The target is a rhodanese domain protein from Eubacteriales. Its binding site combines one face of a helix with the N-terminal segment and nearby strand and loop residues.

Target sequence: MNEFRNINVNELEDIMDKINLIDIREKDEYELKSLKYTKNIPMHELLENYDDYLNTDEEYYLICETGRRSFITAAELADAGYRVINVSGGTSGYLGEKLN

The starting design is a helical minibinder of 68 residues: SANEEVRRLLAELKRLVEANKGTKSPAKADEVHLQMEKVLNVIQDNPDVSEELTQEAYAVIRKWAKSQ

The two are predicted to dock like this:
Amino acid sequence: MNEFRNINVNELEDIMDKINLIDIREKDEYELKSLKYTKNIPMHELLENYDDYLNTDEEYYLICETGRRSFITAAELADAGYRVINVSGGTSGYLGEKLN
Amino acid sequence: SANEEVRRLLAELKRLVEANKGTKSPAKADEVHLQMEKVLNVIQDNPDVSEELTQEAYAVIRKWAKSQ
């Protein structure tokens, strides 16, 4: 289970309220602009404590500002055995209106 | 073929990773990241891509991620 999927943020529009979407940016970034239906867990906190946050039986979508940090995080969590999807384009690439 | 495309993109990714080893440049890191996305997107869109190439691509990605 070392593989992970990559999906563009704008492909999530119709399922955003039905998935586990984690925003891995710092709290100040999240408070400034963030998508609805997300939980904020900063990248280093997630990577240091994933057993506390994640379940291997569930699927998690990871989003950051542009997709770079979340891609790295997805690679590490997939290597650790978690089912993860990277959300490319990130918060800055989101074209919809489902913003906090 | 999908295998040929992955080999080409992966060869370029390997060159970028080596050329930018230890970089502190955000622009260089972004270039590597975008190439990794190209490789992964072809793999996930084409189930015919060999397991050998798939594992090789993920090994390169994992190594880069750990160095960041």

The target helix presents hydrophobic F71 and I72, flanked by R68 toward one end and acidic E76 and D79 toward the other. The N-terminal segment adds E3, F4 and N6. The binder meets this surface with its second and third helices. All structures and binding effects here are computational estimates, and it would take experiments to confirm them. Each mutant is made from, and compared with, the best design so far, called the parent.

What happens when A29I and Q55E are made together? Binder A29 only grazes target R68, as binder Q55 does target E3. The mutant is a poorer predicted binder, and both substitutions are dropped. It has no reliable modelled position on the target. Repulsion between the new glutamate and E3 is plausible, but cannot be separated from the effect of the bulkier isoleucine.

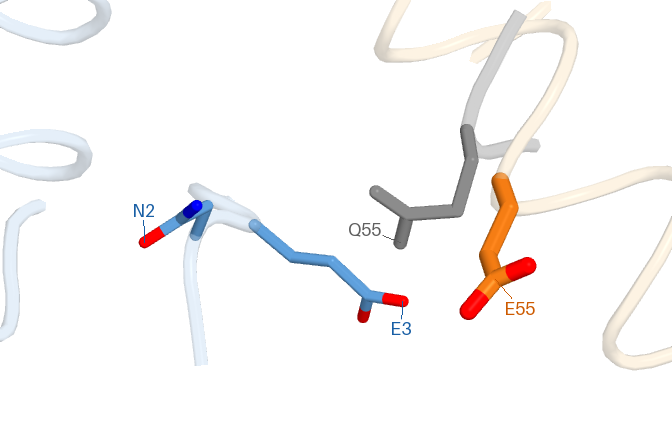
Q55E near target N2 and E3, with the old side chain in gray, the new one in orange and target residues in blue. Throughout, dashed lines are the polar contacts of just the one model drawn; some don't hold up in repeat predictions, and the text doesn't count them.

What does H33R do to a binder position that rests against target R68 and F71? Predicted binding is about the same, so the parent stays. The binder sits differently, however, with R33 touching target L47 and I72 and forming a salt bridge with E76. Similar outcomes can thus conceal different interfaces.

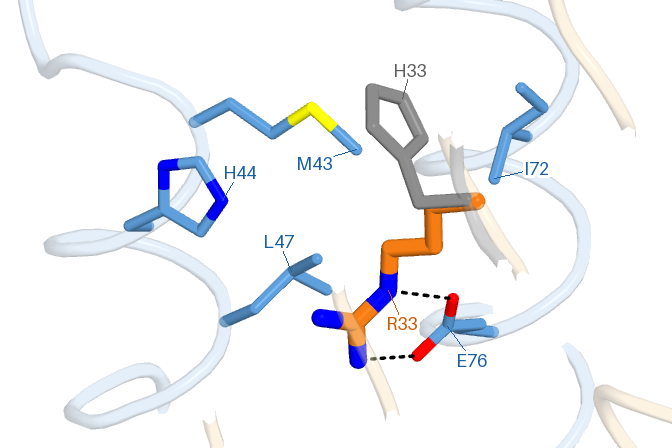
H33R with target M43, H44, L47, I72 and E76, the old binder overlaid on the new pose.

How do A65V and Q68W fare, enlarging two binder residues that both contact target I72? The result is a much poorer predicted binder with no dependable docking arrangement. Crowding around I72 is a reasonable guess, though either substitution could be responsible.

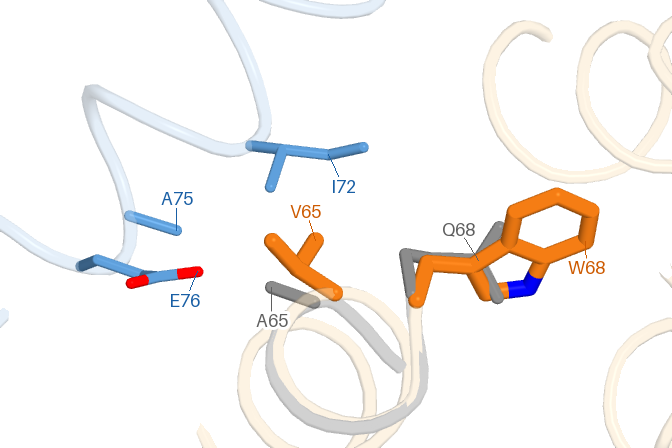
A65V and Q68W overlaid on the parent's pose, near target I72, A75 and E76.

What about A65G, which removes the binder's methyl group from beside target I72? This mutant is a poorer predicted binder, and its placement is uncertain. Glycine gives up a small hydrophobic contact and tends to make helices more flexible, either of which might explain the loss.

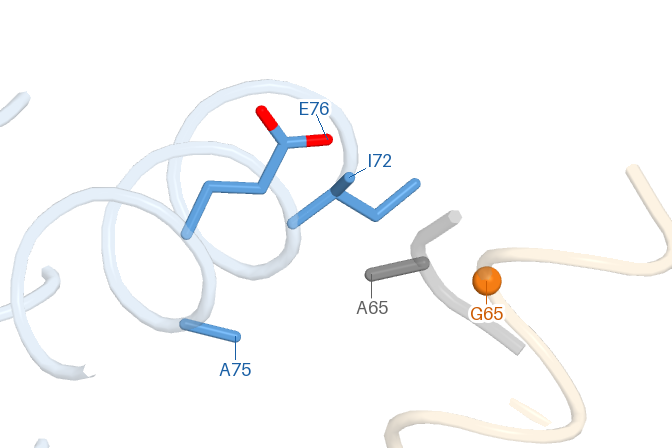
A65G beside target I72, A75 and E76.

What follows from pairing I61M with Q68V? In the parent, I61 lies against target F71 and Q68 against target I72. The pair makes a much poorer predicted binder, with no trustworthy contacts to inspect. Flexible methionine may fit the ring less well, or valine may fall short of I72. Both mutants that alter binder Q68 do badly, but neither tests that position alone.

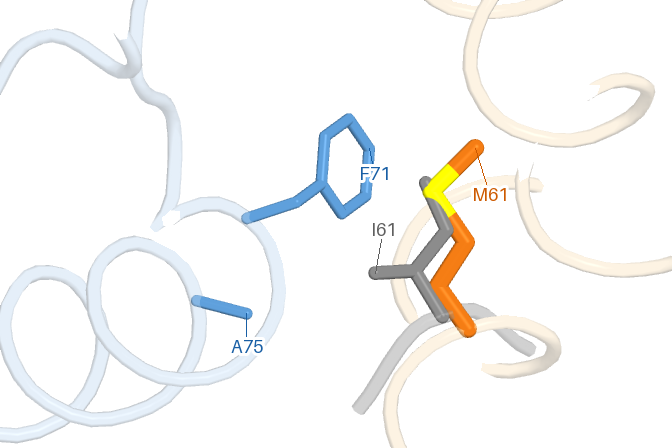
I61M overlaid on the parent's pose, near target F71 and A75.

Does K66M matter, given that binder K66 only brushes target D79? It does: the mutant is a much poorer predicted binder and cannot be placed with confidence. So slight a contact does not explain so large a loss. Charges act at a distance, though, and lysine may complement the acidic patch of target E76 and D79 as neutral methionine cannot.

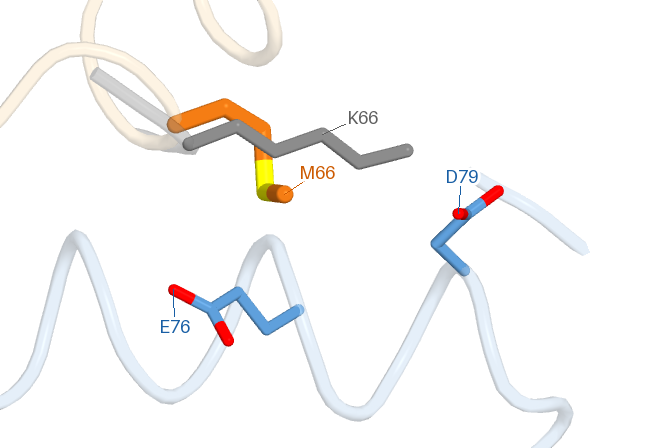
K66M overlaid on the parent's pose, near target E76 and D79.

What is the effect of E37Q, which neutralizes a binder side chain lying against target F71? Despite its similar shape, glutamine gives a much poorer predicted binder with no settled position. The F71 contact offers no clear reason. Perhaps the charge matters, or perhaps nearby polar groups prefer a carboxylate, which accepts hydrogen bonds at both oxygens.

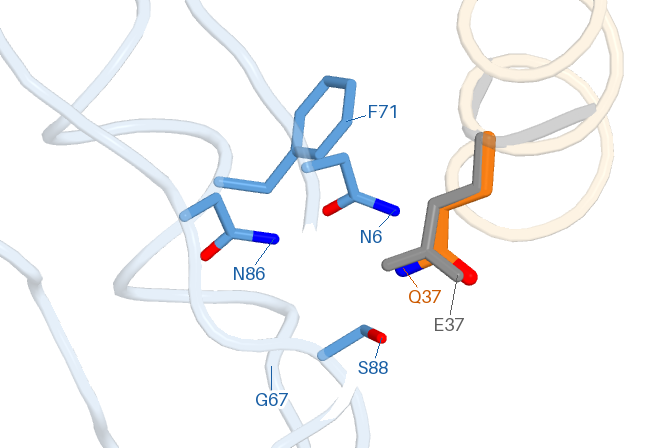
E37Q overlaid on the parent's pose, among target N6, G67, F71, N86 and S88.

How does A65R behave, putting a long, positive side chain where the binder's alanine meets target I72? It is a much poorer predicted binder, without a well-defined complex. Although target E76 and D79 are nearby, the likely problem is that arginine lacks room.

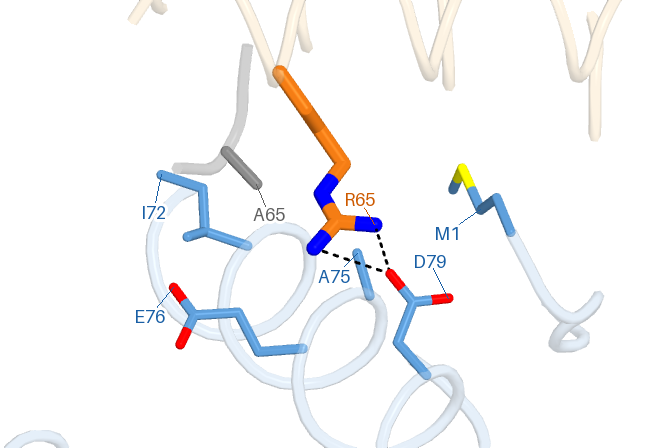
A65R with target M1, I72, A75, E76 and D79.

What does Y58I do at the target's N-terminal segment? Binder Y58 lies against target E3 and F4 and hydrogen bonds to the F4 backbone. The mutant is a much poorer predicted binder, and its docking is unresolved. Isoleucine has neither the ring nor the hydroxyl, so this result alone cannot say which is missed.

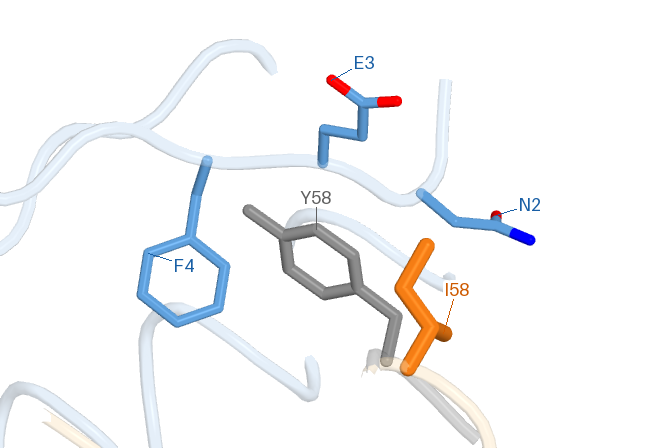
Y58I overlaid on the parent's pose, near target N2, E3 and F4.

And what of Y58F, which keeps the ring that meets target E3 and F4 but removes the hydroxyl? This is a much better predicted binder, and it becomes the parent. F58 retains both packing partners without the backbone hydrogen bond, and binder I61 gains a contact with target F4. Taken with Y58I, this suggests that the ring is what counts. A partly buried hydroxyl can cost more in lost interactions with water than its hydrogen bond repays.

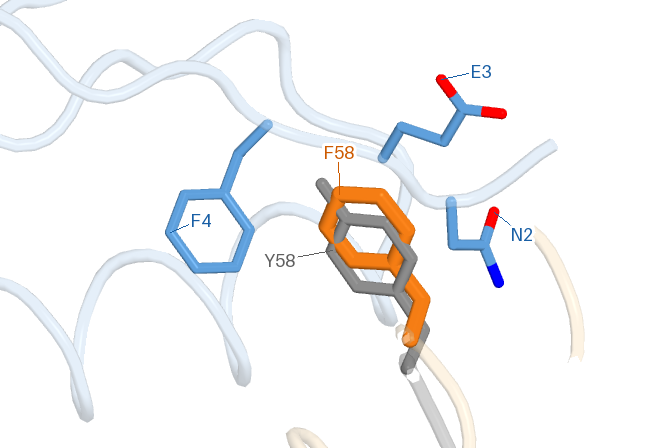
Y58F beside target N2, E3 and F4.

Does A65R act differently with F58 in place? Binder A65 still touches target I72, and replacing it again yields a much poorer predicted binder that cannot be reliably positioned. The repeat points to a local constraint. With the glycine mutant and the valine-containing pair, it suggests a space suited to alanine.

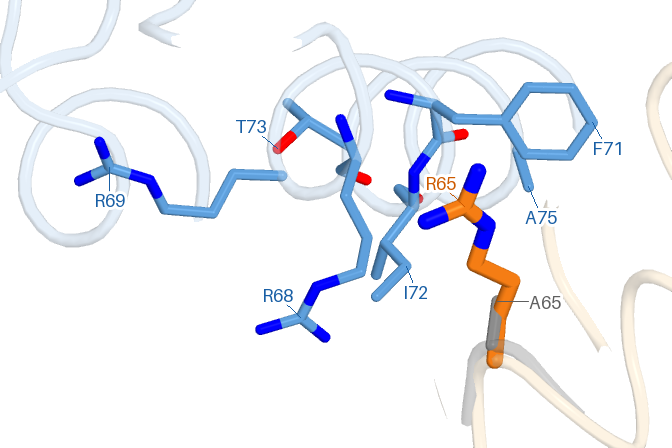
A65R overlaid on the parent's pose, near target R68, F71, I72 and A75.

What comes of combining F58H and R62K? Binder F58 contacts target E3 and F4, while R62 forms a salt bridge with target D79 and a hydrogen bond to the N2 backbone. The combination is a much poorer predicted binder, with no convincing bound arrangement. Histidine is smaller and more polar than phenylalanine, and lysine keeps the charge without arginine's broad hydrogen-bonding group. Either difference could account for the loss.

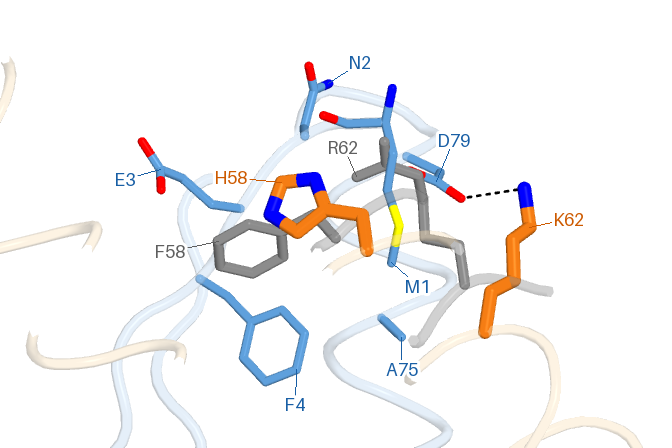
F58H and R62K with target N2, E3, F4 and D79.

How do P26D and L40V work out in the second helix? Binder P26 has no consistent target partner, whereas L40 touches target F4, N6 and F71. The mutant is a better predicted binder, and both substitutions are carried forward. D26 forms a salt bridge with target R68, while the smaller V40 keeps its contact with F71. The new charge pair is an appealing explanation, but neither substitution is tested alone.

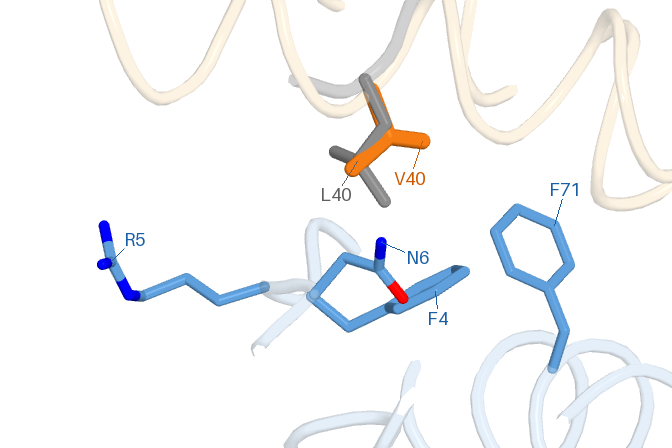
L40V among target F4, R5, N6 and F71.

What happens with N41S, which shortens a binder side chain hydrogen bonded to target N6? It gives a poorer predicted binder, so N41 stays. Serine makes no lasting contact with the target, probably because it cannot reach N6. Binder E51 picks up a contact with target M1, apparently too little to compensate.

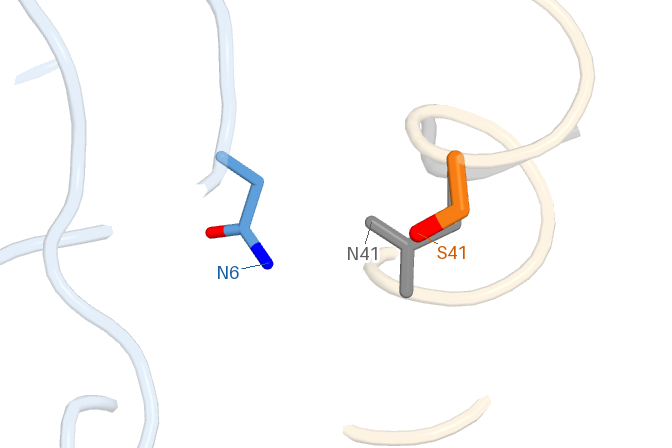
N41S near target N6.

What does M36G do, removing a binder side chain that rests on target F71? The mutant is a much better predicted binder and takes over as parent. G36 hardly reaches F71, but binder H33 now lies against target G67 and hydrogen bonds to its backbone, and binder E37 gains a hydrogen bond to target N86. Losing the methionine may let the helix settle closer, outweighing glycine's usual cost to a helix.

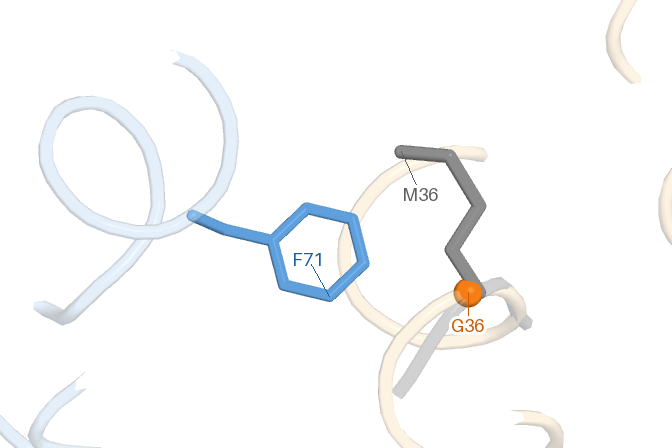
M36G beside target F71.

How does G36W fare, placing a large aromatic group where the binder only skims target F71? It makes a much poorer predicted binder whose position is unclear, and glycine is retained. The order of glycine, then methionine, then tryptophan fits the idea that bulk here holds the two surfaces apart.

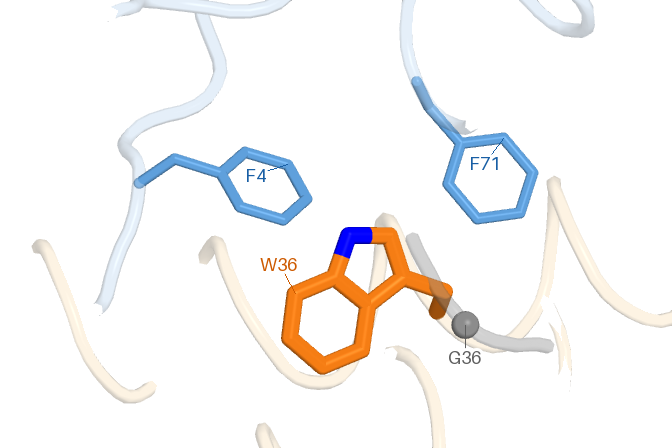
G36W near target F4 and F71.

Does L34H make a difference at a binder position with no regular target contact? The mutant is about as good a predicted binder as the parent, which is kept. H34 finds no steady partner either, so this position probably contributes little to the interface.

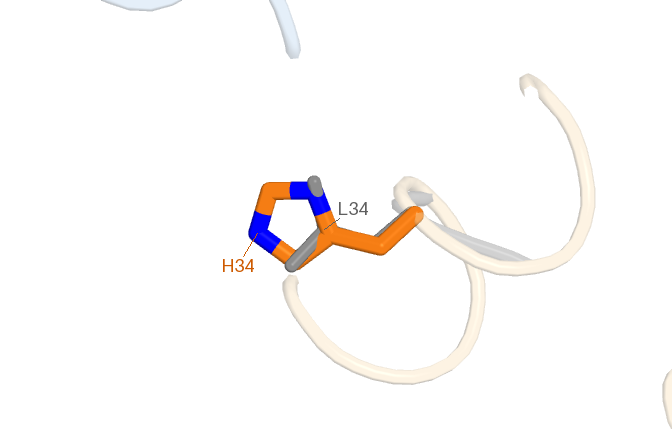
L34H, with no target residue close enough to be drawn.

The best design overall carries P26D, M36G, L40V and Y58F, and is a much better predicted binder than the start. Its sequence is: SANEEVRRLLAELKRLVEANKGTKSDAKADEVHLQGEKVVNVIQDNPDVSEELTQEAFAVIRKWAKSQ

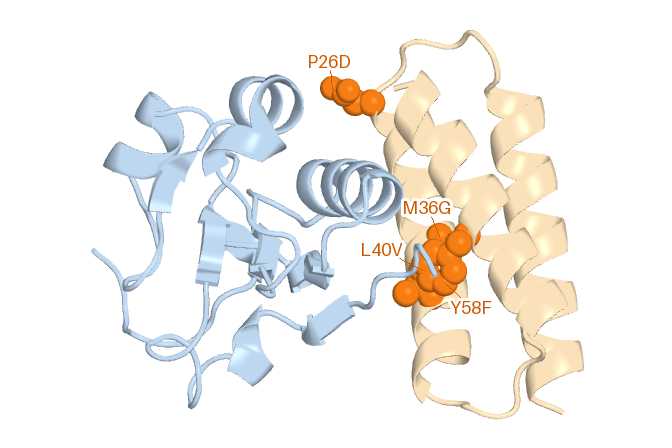
The final complex, with the target in pale blue, the binder in pale orange and side chains that differ from the start as orange spheres.

For this target, the predictions favor a close-fitting cover over F4, F71 and I72. In the confidently modelled final complex, binder V40 and I61 each touch target F4 and F71, binder W64 spans F71 and I72, and binder A65 and Q68 meet I72. Among the residues tried, phenylalanine does best at binder position 58, alanine at 65 and glycine at 36.

Around that center, they favor matched polar partners. Binder D26 and D30 pair with target R68, while positive R62 and K66 face target D79 and E76. Binder H33 hydrogen bonds to the backbone of target G67, and the binder amides N41 and Q44 engage target N6. Binder E37 bonds to target N86 and S88, which may be why glutamate is preferred there to glutamine.

The changes to avoid in the binder, by these predictions, are adding bulk at 36 or 65, trimming 65 to glycine, losing the ring at 58, shortening N41 and neutralizing E37 or K66.